The target, a helix-turn-helix transcriptional regulator from Bacillales, presents a mixed surface at this site. A strand offers backbone groups that can hydrogen-bond, greasy and aromatic side chains lie around it, and positively charged residues sit close by. A binder has to pair with the strand, cover the greasy area and answer the charge, all with one small fold. No binding was measured here: the structures and the outcomes alike are computed by a structure prediction model.

Target sequence: MSFDYVDSAGHISSRKIEPYRVVFKESSWYLQGYCVEKMDYRIFKLARMSKLQVLRETFESRDFSPLPMDGRDWMNQDWVAVTIRIDLSVMDKVIERFGEGNVISVEGNTCLATYPIIHNQYGYDTLLRFGDKCEIVGPSEVRDGFRHYVRKILAKYEK

Starting binder, a 63-residue minibinder: RHEYGIEFDEPKYKPFRPVILRMIKTYAENPGEEDAALQRFADTEEDPENRALLYEVLAEVRQ

Backbone model:
Amino acid sequence: MSFDYVDSAGHISSRKIEPYRVVFKESSWYLQGYCVEKMDYRIFKLARMSKLQVLRETFESRDFSPLPMDGRDWMNQDWVAVTIRIDLSVMDKVIERFGEGNVISVEGNTCLATYPIIHNQYGYDTLLRFGDKCEIVGPSEVRDGFRHYVRKILAKYEK
Amino acid sequence: RHEYGIEFDEPKYKPFRPVILRMIKTYAENPGEEDAALQRFADTEEDPENRALLYEVLAEVRQ
């Protein structure tokens, strides 16, 4: 589906989204969908949409783990500010995916920045797209959780 | 109860994907009149299973 969307700052942009989930909460409808350009799930308030069109009758479902929708915490999911070290060769892609982060420092071919990440498989998967060009520095529980997840993946390929 | 969600790929909702997309479009096209627009959409839906789902949605959002 496609639509024009007004962000919280009032800027209008065109979006192409694979719809995944719709939620009614606090008298408003929200669409969670996969944004192909951003390579990530995004949440949209239906009231901010215009010119909505269903572009395709079908698309191949992505085999992603969706964001939890356990009625308790959906809109207040535990976003954690993580510090990541980013190889400058992928900095444009990271900014495109996460927006401009709070850049802390630049050291050689890397920089440190802070981005909000959900502390679960979704957060880990969004960083894995950058391979070894992006490292979670902290907080330590996020870094350790990511390490554990990667070890589970590696185990599928072990000798 | 102020939260209600539909996951499109859940087996329970997968057959209803087309009507759910039309519901979303109806909502997005009728700002300020969403409740009335959804009522009209549900009342005019010919498929009894689709109509039952739409009435369930209306009941949930009107709580």
């Amino acid at each position: 589906m496609s639509f024009d969307y007004v962000d919280s700052a009032g800027h209008i942009s065109s979006r192409k989204i694979e719809p995944y989930r719709v939620v009614f909460k606090e008298s408003s409808w929200y669409l969670q969908g996969y944004c192909v350009e951003k390579m990530d799930y995004r949440i949209f308030k239906l009231a901010r949409m215009s010119k909505l069109q269903v572009l395709r009758e079908t698309f191949e479902s992505r085999d992603f783990s969706p964001l939890p929708m356990d009625g308790r915490d959906w809109m207040n999911q535990d976003w954690v500010a993580v510090t990541i070290r980013i190889d400058l060769s992928v900095m444009d892609k990271v900014i495109e995916r996460f927006g401009e982060g709070n850049v802390i420092s630049v050291e050689g071919n890397t920089c440190l920045a802070t981005y909000p990440i959900i502390h679960n498989q979704y957060g880990y998967d969004t960083l894995l797209r950058f391979g070894d060009k992006c490292e979670i520095v902290g907080p330590s529980e996020v870094r350790d959780g990511f390490r554990h997840y990667v070890r589970k993946i590696l185990a599928k390929y072990e000798k | 109860r102020h939260e209600y969600g539909i996951e499109f790929d859940e087996p329970k909702y997968k057959p209803f994907r087309p009507v759910i997309l039309r519901m979303i479009k109806t909502y997005a096209e009728n700002p300020g009149e969403e409740d009335a627009a959804l009522q009209r959409f549900a009342d005019t839906e010919e498929d009894p299973e689709n109509r039952a789902l739409l009435y369930e949605v209306l009941a949930e959002v009107r709580q």

In the starting model, the binder's first strand runs along the target's. Tyr4 and Ile6 make backbone hydrogen bonds with target Phe24 and Val22, and Phe8, in the loop that follows, does the same with target Tyr20. Glu3 forms a salt bridge with target Lys25. Helix 1 brings Ile24 and Tyr27 to target Leu46, while Val57 and Val61 on helix 3 cover target Trp29. This design is the first incumbent.

The first mutant carries p.Ile6Val, in the middle of strand 1, and it underperforms the incumbent in silico. The backbone hydrogen bond with target Val22 survives, as it should when only the side chain changes. Valine is smaller than isoleucine, so the likely cost is a little greasy surface, though the listed contacts don't show it. The incumbent stays.

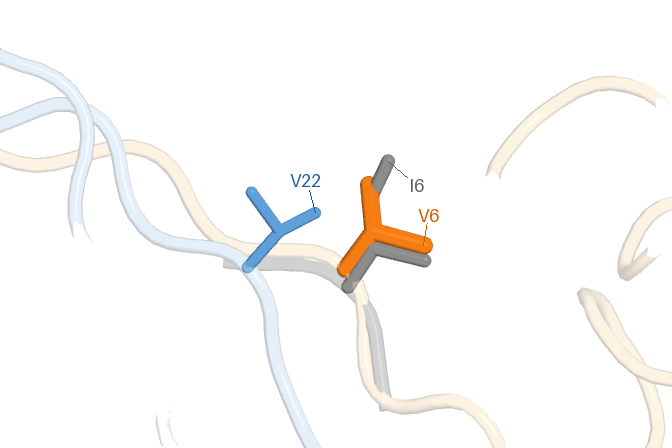
Close-up of p.Ile6Val, with the old side chain in gray, the new one in orange and target Val22 in blue; the old binder is laid onto the new pose. Only one of the repeated predictions is pictured each time, with dashes for its possible hydrogen bonds; some don't hold up in repeat predictions, and the text doesn't count them.

The next mutant pairs p.Arg17Asp on helix 1 with p.Val57Ala on helix 3; it underperforms by a wide margin in silico. In the incumbent, Arg17 lies against target Phe59 and Val57 against target Trp29. With both swaps, the model finds no docked arrangement it trusts. One swap reverses a charge and the other trims a greasy contact, and either could contribute; the pair can't be separated. The incumbent stays.

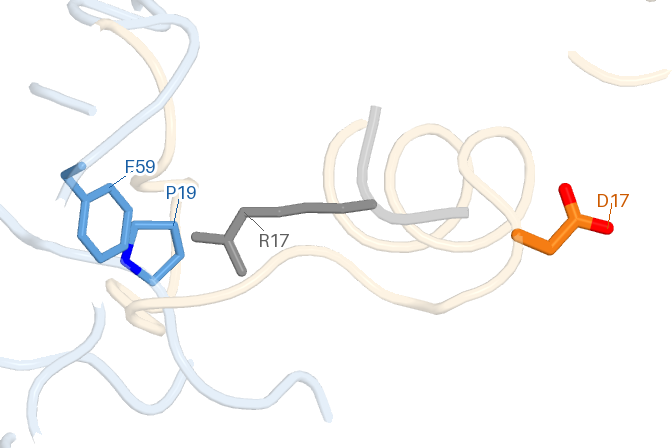
Close-up of p.Arg17Asp near target Pro19 and Phe59, with the variant laid onto the earlier design's pose.

With p.Val19Ala on helix 1, the mutant performs level with the incumbent in silico. Neither valine nor alanine has a steady contact with the target, so a small loss of greasy bulk here plausibly has little to disturb. The swap is not carried forward.

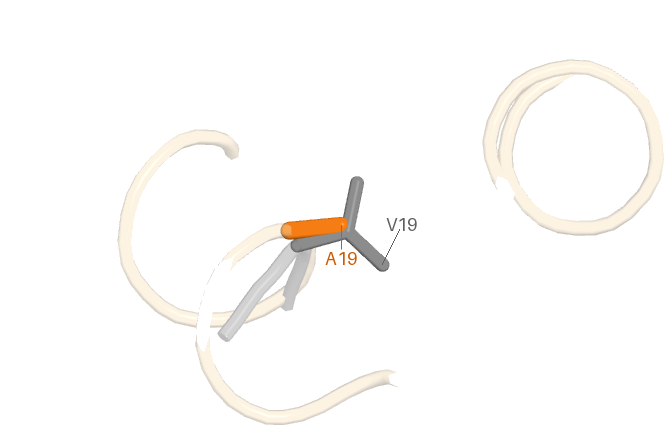
Close-up of p.Val19Ala, with no target residue close enough to be drawn.

Then come p.Glu7Asp on strand 1 and p.Lys25Gln on helix 1, together, and in silico this mutant neither outperforms nor underperforms the incumbent. Glu7 starts with only marginal contacts, whereas Asp7 forms a salt bridge with target Arg21. Gln25 keeps what Lys25 had: packing on target Leu52 and a side-chain hydrogen bond to that residue's backbone. Both swaps preserve polar character, which may be why so little changes. Neither is kept.

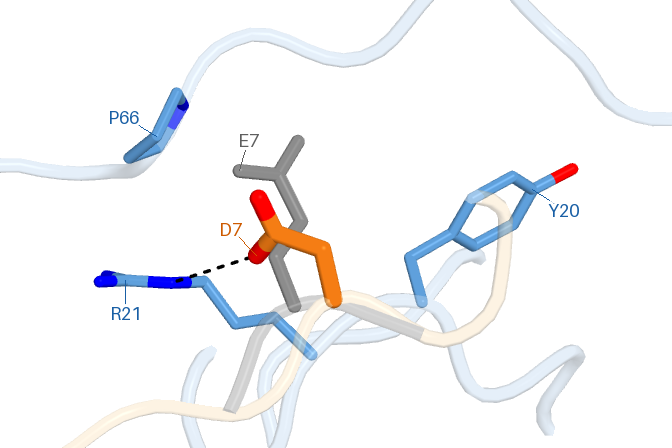
Close-up of p.Glu7Asp with target Tyr20, Arg21 and Pro66.

The mutant with p.Ile24Lys on helix 1 and p.Leu38Met on helix 2 falls far short of the incumbent, a large in silico underperformance. Ile24 packs on target Val22 and Leu46, while Leu38 has only a marginal contact with target Trp29. The variant has no trustworthy docked arrangement. Putting a charged lysine among greasy residues is the likelier problem, but the swaps were made together. The incumbent stays.

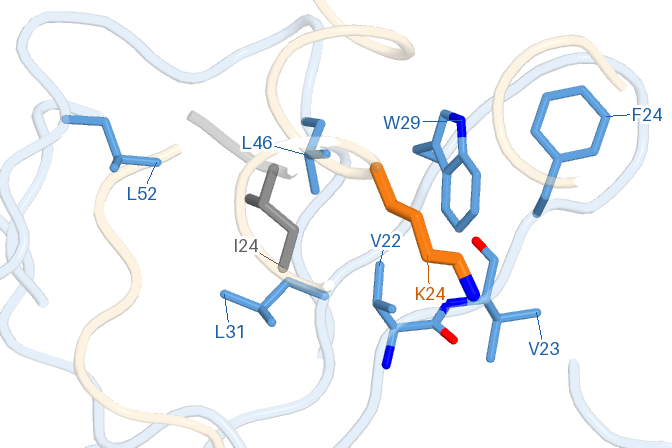
Close-up of p.Ile24Lys among target Val22, Val23, Phe24, Trp29, Leu31, Leu46 and Leu52, with the variant laid onto the earlier design's pose.

Next, p.Lys25Thr on helix 1 joins p.Val61Leu on helix 3, and the mutant underperforms in silico. Lys25 reaches the backbone of target Leu52, and Val61 packs on target Phe24 and Trp29; neither set of contacts can be read reliably in the variant. Threonine is shorter than lysine or glutamine, so it may not reach Leu52, but the part played by leucine at 61 remains unknown. The incumbent stays.

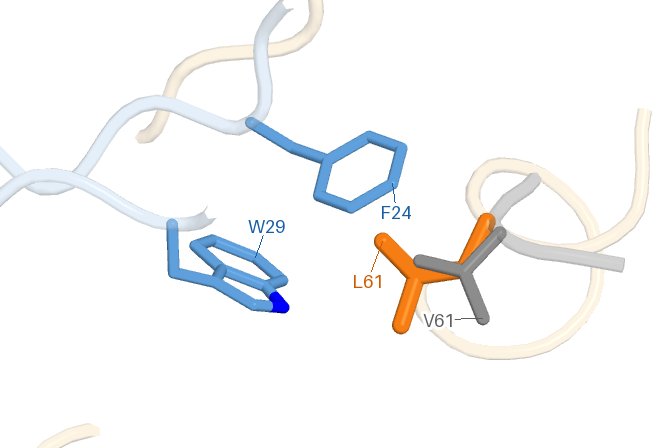
Close-up of p.Val61Leu with target Phe24 and Trp29.

In the following mutant the swap is p.Glu46Leu, in a loop, and it outperforms the incumbent in silico. Position 46 has no steady contact with the target before or after. Elsewhere, the binder's Glu7 now packs on target Pro66, but that doesn't explain how a distant loop residue helps. The swap trades a charge for a greasy side chain, and any benefit may arise within the binder itself. This mutant becomes the incumbent.

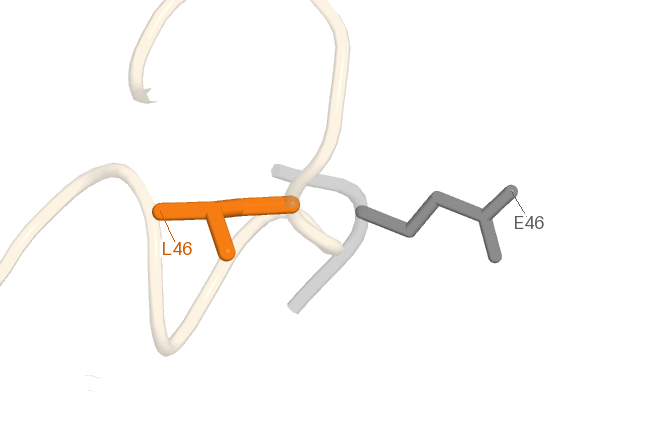
Close-up of p.Glu46Leu, with no target residue close enough to be drawn.

On the new incumbent, p.Gly5His on strand 1 is combined with p.Val57Leu on helix 3, and the result underperforms in silico. His5 gains a hydrogen bond to target Arg21 and packs on Val23 there. Meanwhile Glu3 loses its salt bridge with that arginine and its packing on Val23, and both Tyr4 and position 57 lose target Trp29. New contacts from Ile6 and Glu7 don't make up for this in the prediction. Histidine is far bulkier than glycine and may crowd its neighbors, though Leu57 could share the blame. The incumbent stays.

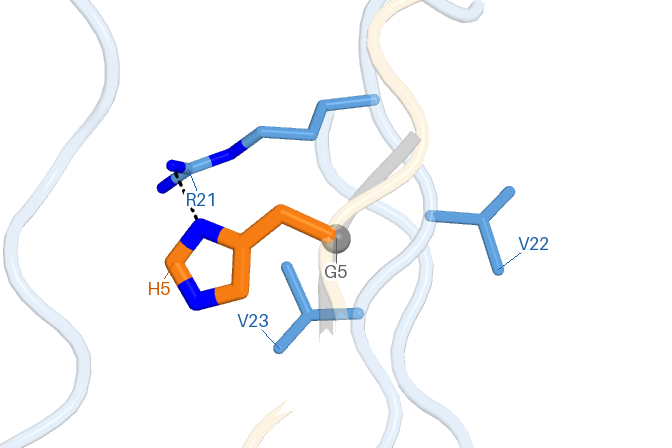
Close-up of p.Gly5His with target Arg21, Val22 and Val23.

A mutant with p.Glu3Val on strand 1 and p.Glu29Asn on helix 1 also underperforms the incumbent in silico. Glu3 has salt bridges with target Arg21 and Lys25 and packs on Val23; Val3 only packs on Lys25. Glu29 gives up a marginal contact with target Leu52, and the binder's Lys25 loses its hydrogen bond to that residue's backbone. Valine can't answer positive charge, a plausible part of the cost, but the second swap clouds the reading. The incumbent stays.

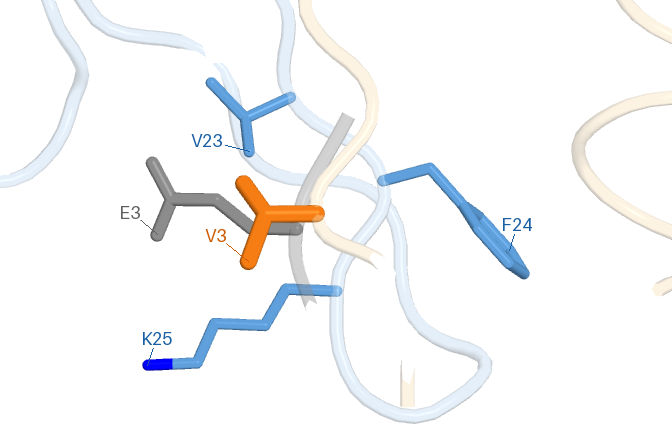
Close-up of p.Glu3Val with target Val23, Phe24 and Lys25, the old binder laid onto the new pose.

Position 3 changes again in p.Glu3Lys, alongside p.Val57Ala on helix 3, and this mutant underperforms heavily in silico. The model has no reliable placement for it, so the salt bridges of Glu3 and the packing of Val57 on target Trp29 can't be traced further. Lysine would set a positive charge beside target Arg21 and Lys25, where repulsion is expected. The alanine may also contribute. The incumbent stays.

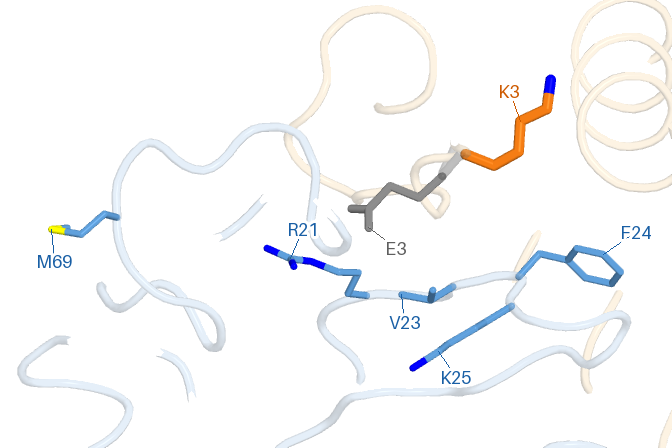
Close-up of p.Glu3Lys with target Arg21, Val23, Phe24, Lys25 and Met69.

Tested alone this time, p.Glu7Asp on strand 1 underperforms the incumbent in silico. Glu7 now packs on target Arg21 and Pro66, and Asp7 retains only marginal contacts with Tyr20 and Arg21. Aspartate has the same charge but a shorter side chain, which probably costs reach. In the starting design, Glu7 had less contact to lose. The incumbent stays.

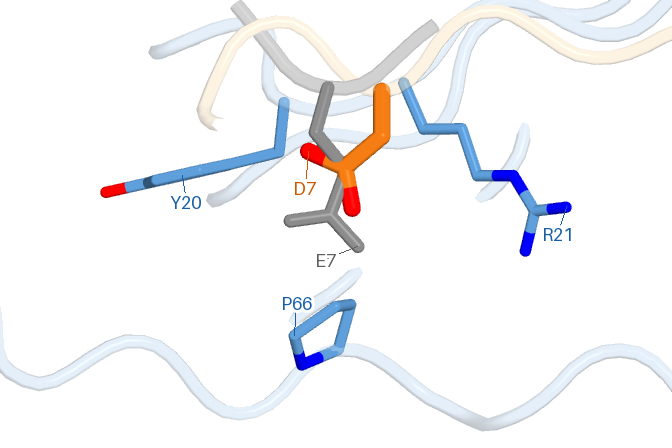
Close-up of p.Glu7Asp in the later design, with target Tyr20, Arg21 and Pro66.

The swap p.Glu3His, also made alone on strand 1, leaves the mutant far behind the incumbent in silico. No dependable docked arrangement remains to compare with the salt bridges Glu3 makes to target Arg21 and Lys25. Histidine lacks glutamate's negative charge, which fits the loss. Here no second swap shares the blame. The incumbent stays.

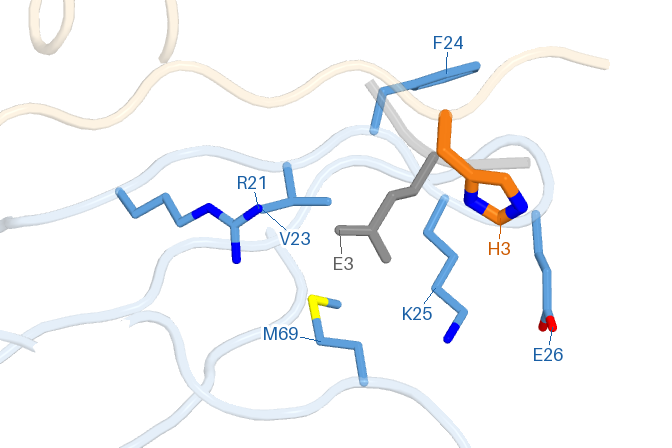
Close-up of p.Glu3His with target Arg21, Val23, Phe24, Lys25, Glu26 and Met69.

Two aromatic residues change together in p.Phe8Met, in the loop after strand 1, and p.Tyr27Leu, on helix 1; the mutant outperforms the incumbent in silico. Met8 still packs on target Pro19 and Tyr20 and keeps the backbone hydrogen bond with Tyr20, exchanging Val22 and Leu31 for Arg21. Leu27 still packs on target Trp29 and Leu46. Nearby, Ile24 gains target Met1, Ala28 gains Met49 and Pro31 gains Ala47, while Tyr4 loses Trp29. Greasy side chains without rings seem sufficient at both positions, though the gain belongs to the pair. Both swaps are carried forward in the new incumbent.

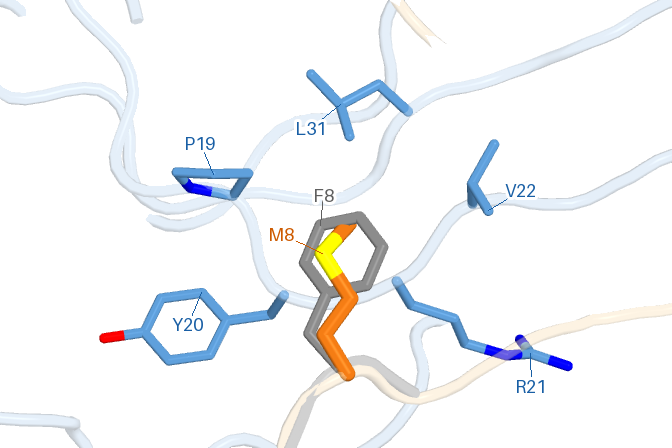
Close-up of p.Phe8Met with target Pro19, Tyr20, Arg21, Val22 and Leu31.

With p.Leu27Ile on helix 1 and p.Val61Phe on helix 3, the mutant underperforms in silico. Ile27 keeps both of leucine's contacts, target Trp29 and Leu46. Phe61 adds Val22 and Val23 to Val61's contacts with Phe24 and Trp29, but Ile6 no longer packs on target Val22, nor Val57 on Trp29. The larger aromatic ring may displace these neighbors, although the pair leaves that unproven. The incumbent stays.

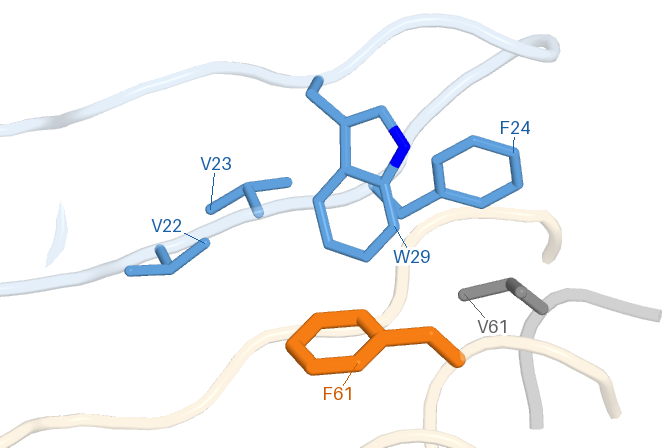
Close-up of p.Val61Phe with target Val22, Val23, Phe24 and Trp29.

Helix 1 then takes p.Arg17Tyr and p.Met23Tyr together, and the mutant underperforms by a large margin in silico. Both original residues have only marginal contacts, Arg17 with target Pro19 and Phe59, Met23 with Val22 and Trp29. The variant has no trustworthy placement. Two bulky aromatic rings may fit poorly, but such slight contacts don't explain so large a drop. The incumbent stays.

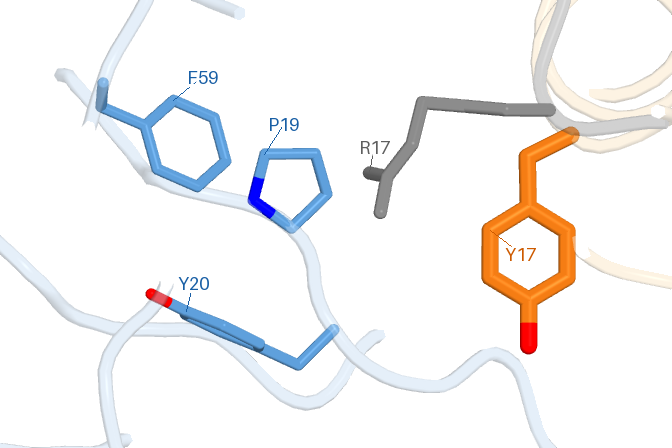
Close-up of p.Arg17Tyr with target Pro19, Tyr20 and Phe59, the variant laid onto the earlier design's pose.

At the binder's first residue, in a loop, p.Arg1Ser gives a mutant that outperforms the incumbent in silico. Neither arginine nor serine has a steady contact with the target. The swap removes a positive charge, but the contacts don't explain why that should help. It is carried forward.

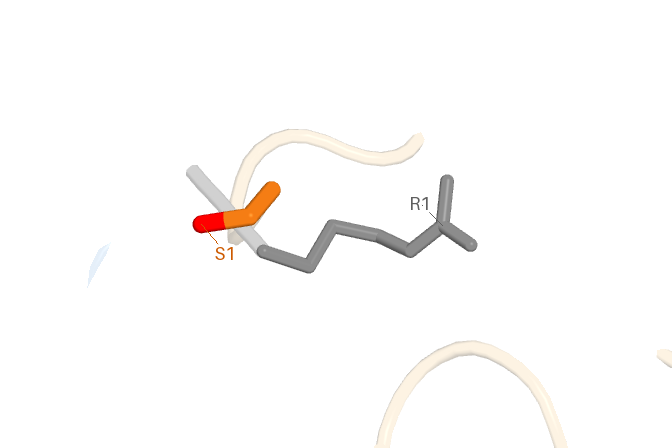
Close-up of p.Arg1Ser, with no target residue close enough to be drawn.

That last mutant is the best design overall, and it outperforms the starting binder by a wide margin in silico. It combines p.Arg1Ser, p.Phe8Met, p.Tyr27Leu and p.Glu46Leu.

Final binder: SHEYGIEMDEPKYKPFRPVILRMIKTLAENPGEEDAALQRFADTELDPENRALLYEVLAEVRQ

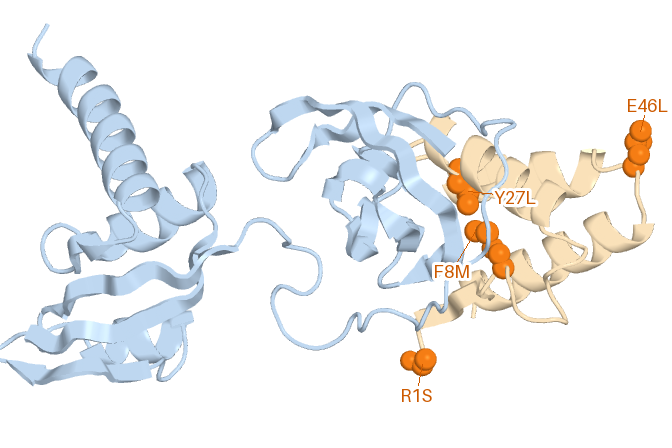
The whole final complex, with the target in pale blue, the binder in pale orange and the side chains that differ from the start as orange spheres.

The predictions favor a binder that pairs its first strand with the target's, through the backbones of residues 4, 6 and 8, and keeps isoleucine rather than valine at 6. Position 3 wants a negative charge facing target Arg21 and Lys25: histidine alone is heavily penalized, and valine and lysine both appear in losing pairs. Glutamate also looks the better choice at 7, where aspartate loses alone in the later design, though it broke even beside another swap in the first.

On helix 1, position 24 appears to need a greasy side chain against target Val22 and Leu46, and methionine at 8 with leucine at 27 works as a pair. Position 25 calls for a side chain long enough to hydrogen-bond to the backbone of target Leu52; lysine and glutamine both manage it. Arginine is the safer choice at 17, since aspartate and tyrosine each sit in a heavily losing pair. On helix 3, valine at 57 and 61 covers target Trp29, and every replacement tried there belongs to a losing pair, so the preference is consistent but not isolated.

What to avoid, then, is losing the negative charge at 3, burying a charge at 24, or adding bulk near the strand without checking what its neighbors lose. The gains at 1 and 46 are a reminder that residues without target contacts can still shift a prediction, for reasons the contacts don't reveal.